Side-chain swaps in a minibinder against a DarT1-associated NADAR antitoxin

The target was a DarT1-associated NADAR antitoxin family protein from Alphaproteobacteria.

Target sequence: MSEDILGQQLSAFNLTFHTKNRRREIAVECAFQASKAFENGGPYLDLLDANPVDAKRDERLQRSGILTGFEFFGQRWALEPQTAFYDWIYINALHLRPKLAQEAMAYDVFTDIAFNPAKSINCQASAVALYVSLRRRDVIEEALGSRENYLEMVHGAKIASASQREEPQGSLF

Starting binder sequence: RKEREEYDGTLYVTLADGTVFRERAKDTLDLDLRELQEELFENYIFFMRRLKGKKITKKVLREIFKEFLKEFRKFLKRYRRRR

Computed backbone of the complex, before any changes:
Amino acid sequence: MSEDILGQQLSAFNLTFHTKNRRREIAVECAFQASKAFENGGPYLDLLDANPVDAKRDERLQRSGILTGFEFFGQRWALEPQTAFYDWIYINALHLRPKLAQEAMAYDVFTDIAFNPAKSINCQASAVALYVSLRRRDVIEEALGSRENYLEMVHGAKIASASQREEPQGSLF
Amino acid sequence: RKEREEYDGTLYVTLADGTVFRERAKDTLDLDLRELQEELFENYIFFMRRLKGKKITKKVLREIFKEFLKEFRKFLKRYRRRR
């Protein structure tokens, strides 16, 4: 597979997953945008079914005030650590695609460009690099075993033990 | 987009061991990223590379950044022709 084609398949606009309760695949980009919660609106769950470009550009994302966090299948995610939620969706989706994941494992360097880094630093290359790192260290299954493990291992954070838990994140993938 | 219409691109080189190098895109590559920012949001393209045993040095990083922007310019050329 050429590097251009692999890079396209690894794009959050093209990488998809599905849950047990949905027949349609969900693009990582749609899941990310559809999970955003704002002061004055959202999450906008209809974006799960949108075209990824339209989901990203939905004007409600711009006019609903300040982003306050994420809500993903009954679980709340804080804004901090800043990339934690995006990376979680991405690496879970990639892990469910073993052929694609194995092709990414052949690479050592992942390069991207971010515009307006003060507003957002979520990028696909960083998420792929994280996935490859976890695989090479042989800790991917531990990291994906729970949100608590993931946050501690990747972002150095812990969730309070009595905090919310609606459903296991791994069971949704 | 008056507040962000200047230069604001940052290049990231992320290694599989989690090491991250950053550089301002304009400082590195004399590139006007302002007019291209909207197009990049729609079609993220990133570049992957094998090191084949080479160690990361300042020279190798420069080569990686230059190679990325070469491929990025090719992408933008193809994208603009499709508009």

All structures and effects were computed by predicting and comparing interfaces, and none was measured.

In the first design, L11->E/Q37->D appeared highly unfavorable to predicted binding. Binder L11, on the first strand, had rested against target I113, and Q37, on the first helix, against target F115. Carboxylates suit such nonpolar neighbors poorly, but the variant could not be placed reliably, and neither swap was tested alone. The starting binder remained the current lead.

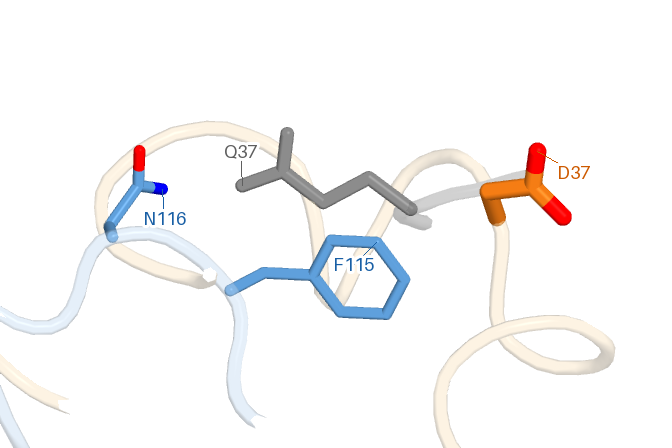
Q37->D near target F115 and N116, with the variant overlaid on the earlier pose (old side chain gray, new orange, target residues blue). These views use one predicted model apiece and draw its polar contacts as dashes; the text counts only contacts that most of the models share.

For the binder carrying R50->H, predicted association was on par with the current lead, which was retained. The arginine, in a binder loop, had lain against target A106 and Y107, whereas histidine only grazed these and D108. Close packing here seemed to matter little.

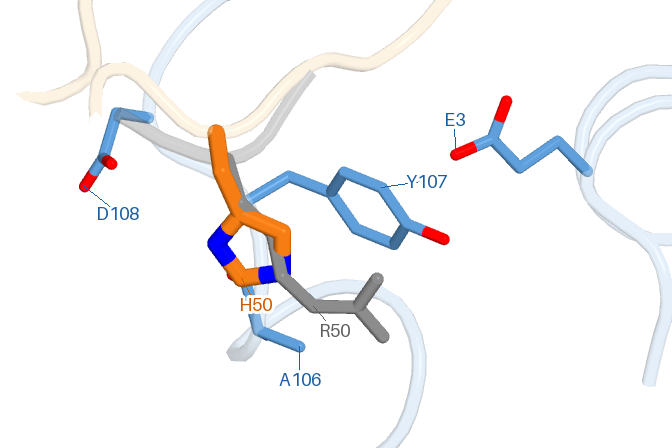
R50->H beside target E3, A106, Y107 and D108.

With Q37->M/F46->H, binding was expected to be poorer, and the pair was dropped. Binder Q37 had contacted target F115, while the F46 ring sat among target L10, D112, Q124, A125 and V128. A smaller, more polar ring might fill this largely nonpolar pocket less well, although the new pose was uncertain and the swaps could not be separated.

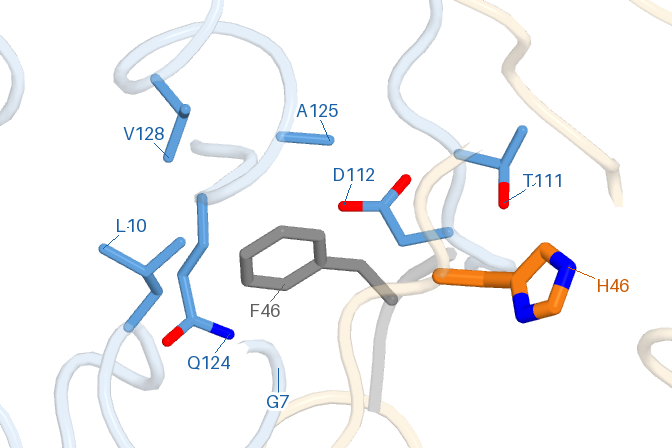
F46->H among target G7, L10, D112, Q124, A125 and V128.

Placed in the current lead, M48->H seemed inconsequential for predicted binding and was not kept. On the binder's third strand, histidine preserved methionine's contacts with target L6, Y107 and F110 and exchanged L10 for E3. Binder R49 and L51 lost backbone hydrogen bonds to target D108, perhaps offset by new packing from binder F41 and Y44.

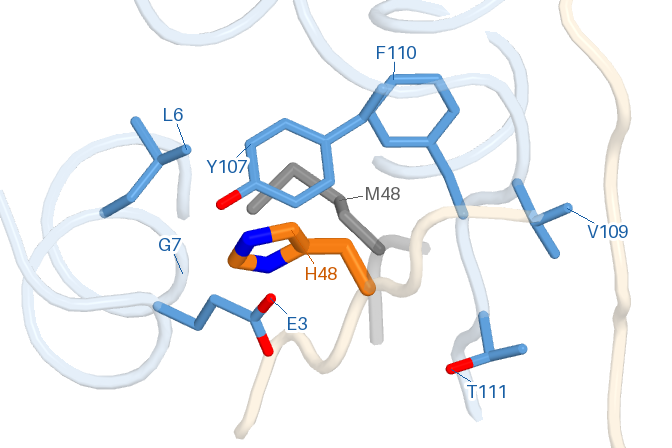
M48->H near target E3, L6, Y107 and F110.

For the design carrying Y12->R, modelled association was favored, and it became the current lead. Like tyrosine, arginine paired its backbone with target D112 and leaned on A114. It also formed a salt bridge with D112, packed against target C123 and hydrogen-bonded to the backbone of target S120. Its long, positive side chain probably helped by reaching polar partners without disturbing the strand pairing.

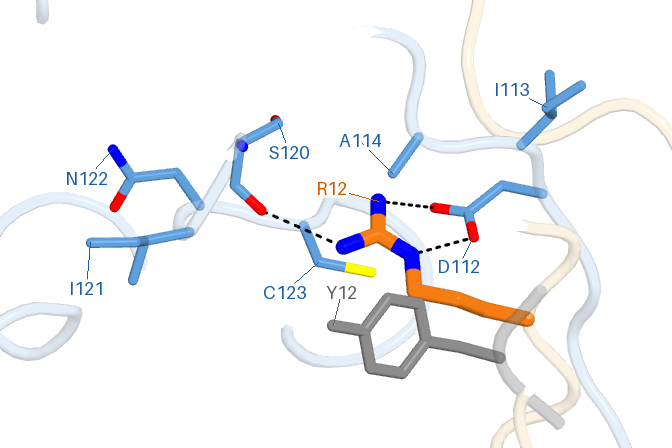
Y12->R with target D112, A114, S120 and C123.

When T14->V/R50->P was introduced, binding was predicted to be poorer, leaving the current lead unchanged. Binder position 14 kept its backbone hydrogen bond to target F110, and valine added contacts with target A125 and S126. Proline touched target Y107, as arginine had. Elsewhere, binder Y44 parted from target Q124 and binder F68 from target D112, but this comparison could not assign the decline to either swap.

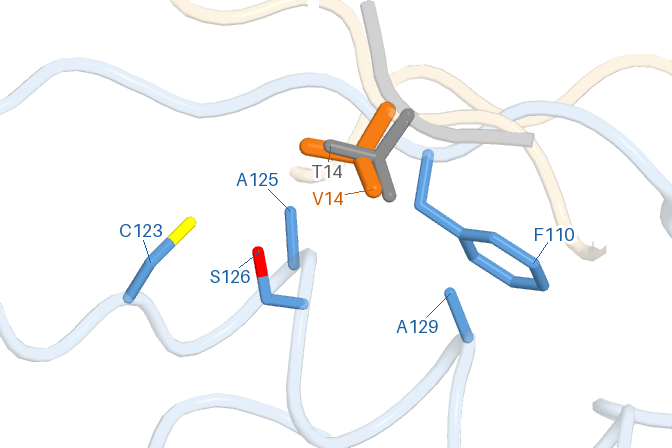
T14->V, from the paired swap, near target F110, A125 and S126.

On its own, T14->V appeared unfavorable to predicted binding and was discarded. Valine again reached target A125 and S126, while binder R12 lost its packing on target A114 and binder Y44 its contact with target Q124. This swap could therefore account for the preceding result. Threonine and valine are similar in size, so the hydroxyl may suit this site, though no hydrogen bond from it was evident.

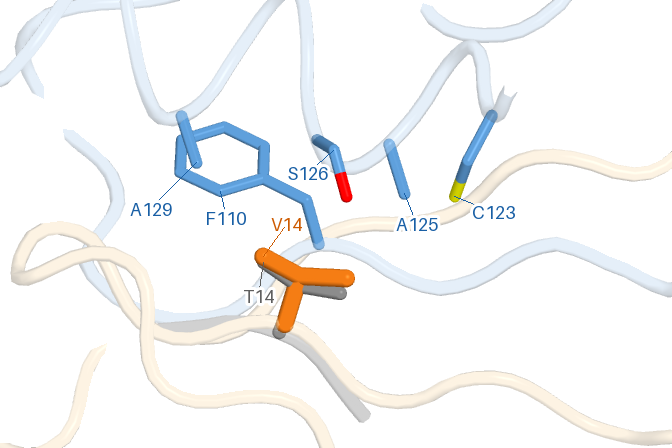
T14->V alone, near target F110, C123, A125, S126 and A129.

For the binder carrying F41->I/I64->Q, computed association was strongly disfavored, and the current lead stood. Binder F41 had no consistent partner in the lead, whereas isoleucine met target F115. On the binder's second helix, glutamine gave up the contact that I64 had made with target V109. Losing that hydrophobic pairing was a plausible cost, although position 41 may also have contributed.

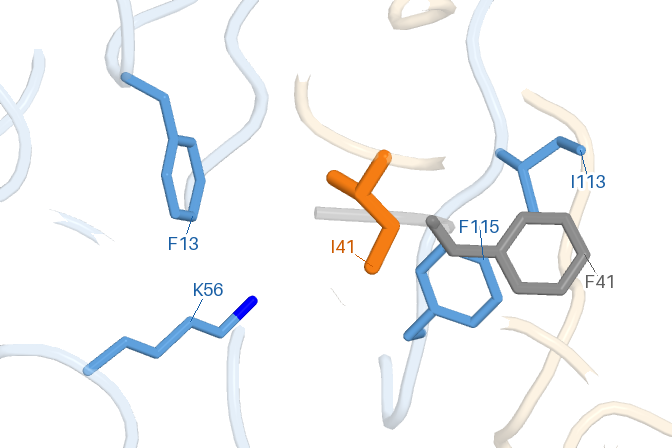
F41->I near target F13, K56, I113 and F115.

With I64->A alone, binding was expected to be poorer, and the swap was set aside. Alanine fell short of target V109 and only brushed T111. Since both glutamine and alanine lost the V109 contact, this binder position seemed to need a nonpolar side chain large enough to reach the target strand.

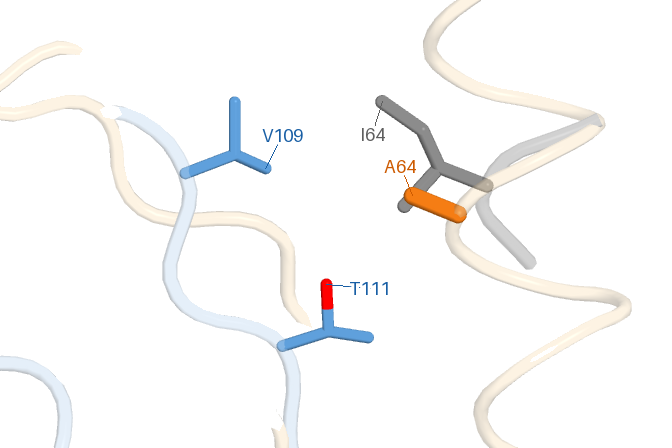
I64->A facing target V109 and T111.

Added to the current lead, G9->L seemed to make no difference to predicted binding and was not adopted. The binder's glycine had scarcely reached target A114 and F115. Leucine packed against F115, as binder L36 now did, but binder R12 and Y44 lost their contacts with target A114 and Q124, respectively. The gains and losses may have cancelled.

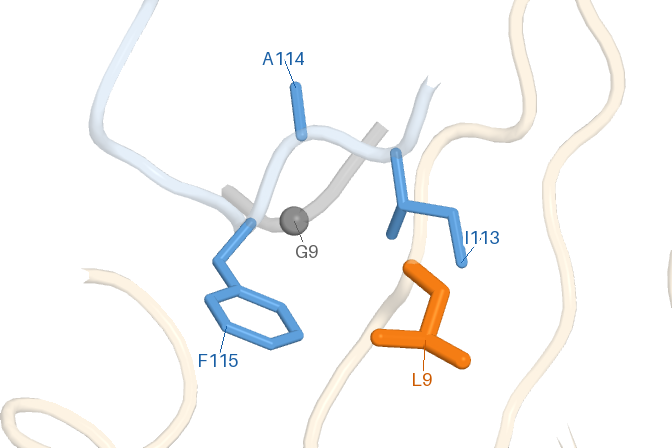
G9->L beside target I113, A114 and F115.

For the design carrying F41->W/L51->E, predicted association was far weaker than for the current lead, which stayed in place. Binder F41 had lacked a regular partner, but L51 had packed against target D108 and V109 and hydrogen-bonded to D108 through its backbone. Glutamate could be repelled by that aspartate, and tryptophan could crowd the interface. No dependable pose emerged to distinguish these possibilities.

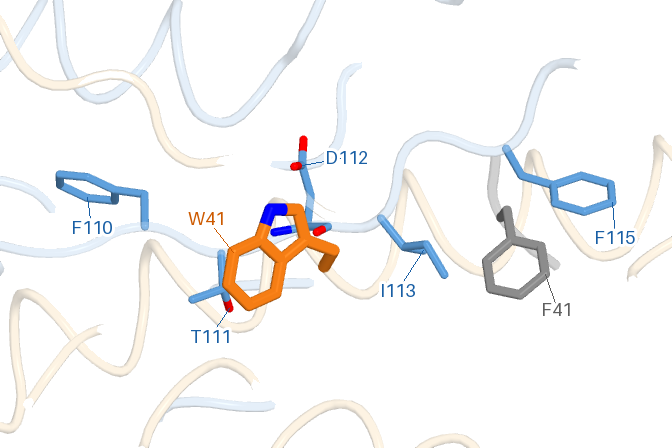
F41->W near target F110, I113 and F115, with the variant overlaid on the earlier pose.

When V13->I/I64->T was made, modelled binding was poorer, and the pair was not carried forward. At binder position 13, isoleucine touched target T111 just as valine had. Threonine at 64 only skimmed target V109 and T111, consistent with the earlier swaps there, although an effect of position 13 could not be excluded.

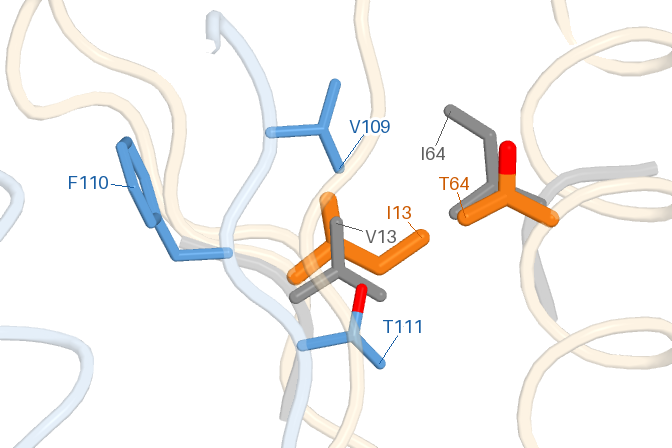
V13->I/I64->T opposite target V109, F110 and T111.

In the current lead, L11->I/R78->E appeared favorable to predicted binding, and this design took over as lead. Isoleucine preserved the binder's nonpolar contact with target I113, and its branched side chain generally suits strands. Binder R78, which bridged to target D4 at the start, had by now only a marginal contact with it, and glutamate had no lasting partner. The contacts did not explain the gain or single out either swap.

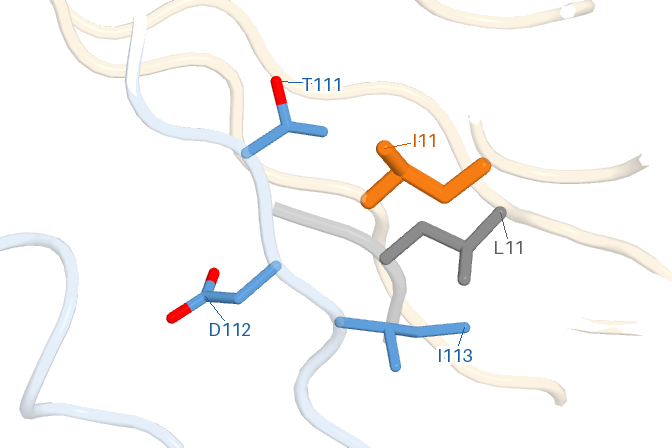
L11->I beside target T111, D112 and I113.

For the binder carrying E5->Q/M48->P, computed association was disfavored, so the current lead was kept. Binder E5 had only grazed target N116, and glutamine made no persistent contact. Proline still met target L6, Y107 and F110 but lost L10. Because histidine had also lost L10 without penalty, proline's constraint on the strand backbone was a likelier cause, though it was not tested alone.

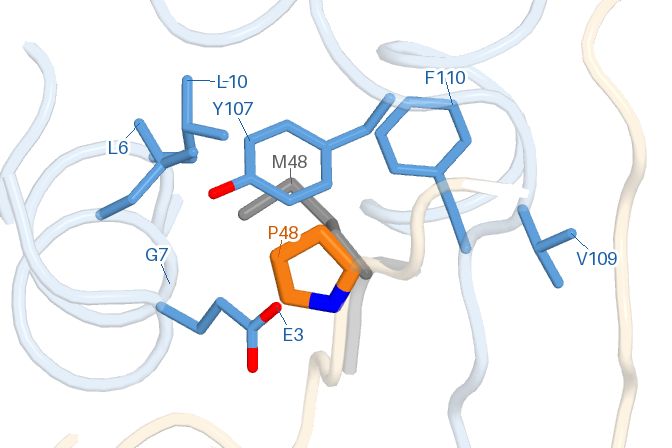
M48->P near target L6, L10, Y107 and F110.

With Y7->V/L36->R, binding was predicted to be better, and the design became the current lead. The local contacts did not account for this: valine gave up binder Y7's packing on target F115, and arginine put a like charge near target R57 where leucine had had no stable partner. However, binder E39 gained a salt bridge with R57, and binder E38 and E42 packed against target F115 and A114, respectively. The first helix may have settled into a better position, with neither swap separately creditable.

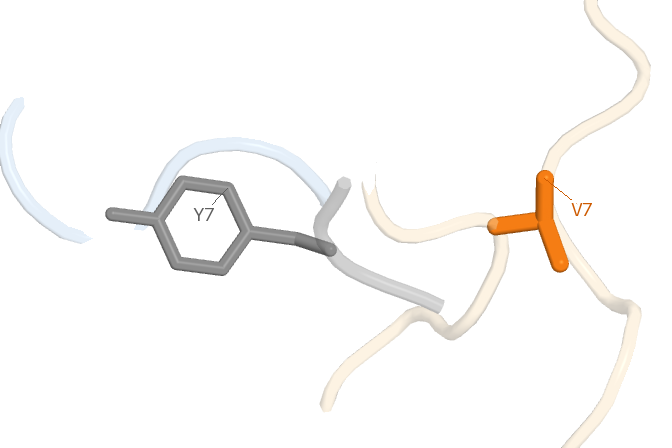
Y7->V, with the old binder overlaid on the new pose and no target residue near enough to draw.

Introduced into the current lead, L33->R/M48->R seemed unfavorable to predicted binding and was dropped. Binder position 33 had no regular target contact before or after. Methionine at 48 had packed against target L10, Y107 and F110, whereas arginine made only glancing contacts, including with target E3 and D4. Binder E39 also lost its salt bridge to target R57. Looser packing at 48 might explain the decline, but the swaps were not separated.

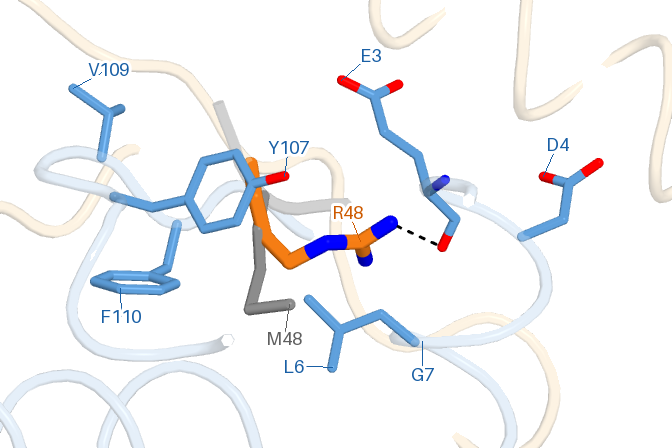
M48->R near target E3, D4, Y107, V109 and F110.

The best design overall carried Y7->V/L11->I/Y12->R/L36->R/R78->E. It was predicted to bind far better than the starting binder, with a confidently modelled interface.

Final binder sequence: RKEREEVDGTIRVTLADGTVFRERAKDTLDLDLRERQEELFENYIFFMRRLKGKKITKKVLREIFKEFLKEFRKFLKEYRRRR

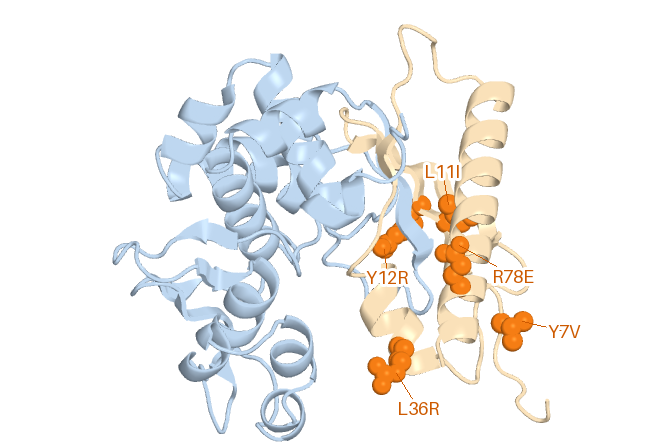
The final complex, with the target pale blue, the binder pale orange and side chains differing from the start as orange spheres.

Overall, the predictions favored a binder whose first and third strands made backbone hydrogen bonds along target D108 to A114. Arginine at binder position 12, reaching target D112 and S120, was the only gain traced to one swap. The favored designs also kept nonpolar side chains at binder 11 against target I113, at 51 and 64 against target V109, and at 46 in the pocket around target L10, A125 and V128. Methionine or histidine served at binder 48 against target Y107 and F110, and threonine was preferred to valine at 14. Binder E39 and E42 added polar contacts with target R57 and S120, though neither was varied.

The predictions argued against shrinking binder I64 or making it polar. On evidence from paired swaps only, they also disfavored acidic residues at binder 11, 37 and 51, histidine at 46, and proline or arginine at 48. Extra nonpolar contacts at binder 9 or 14 brought no predicted benefit.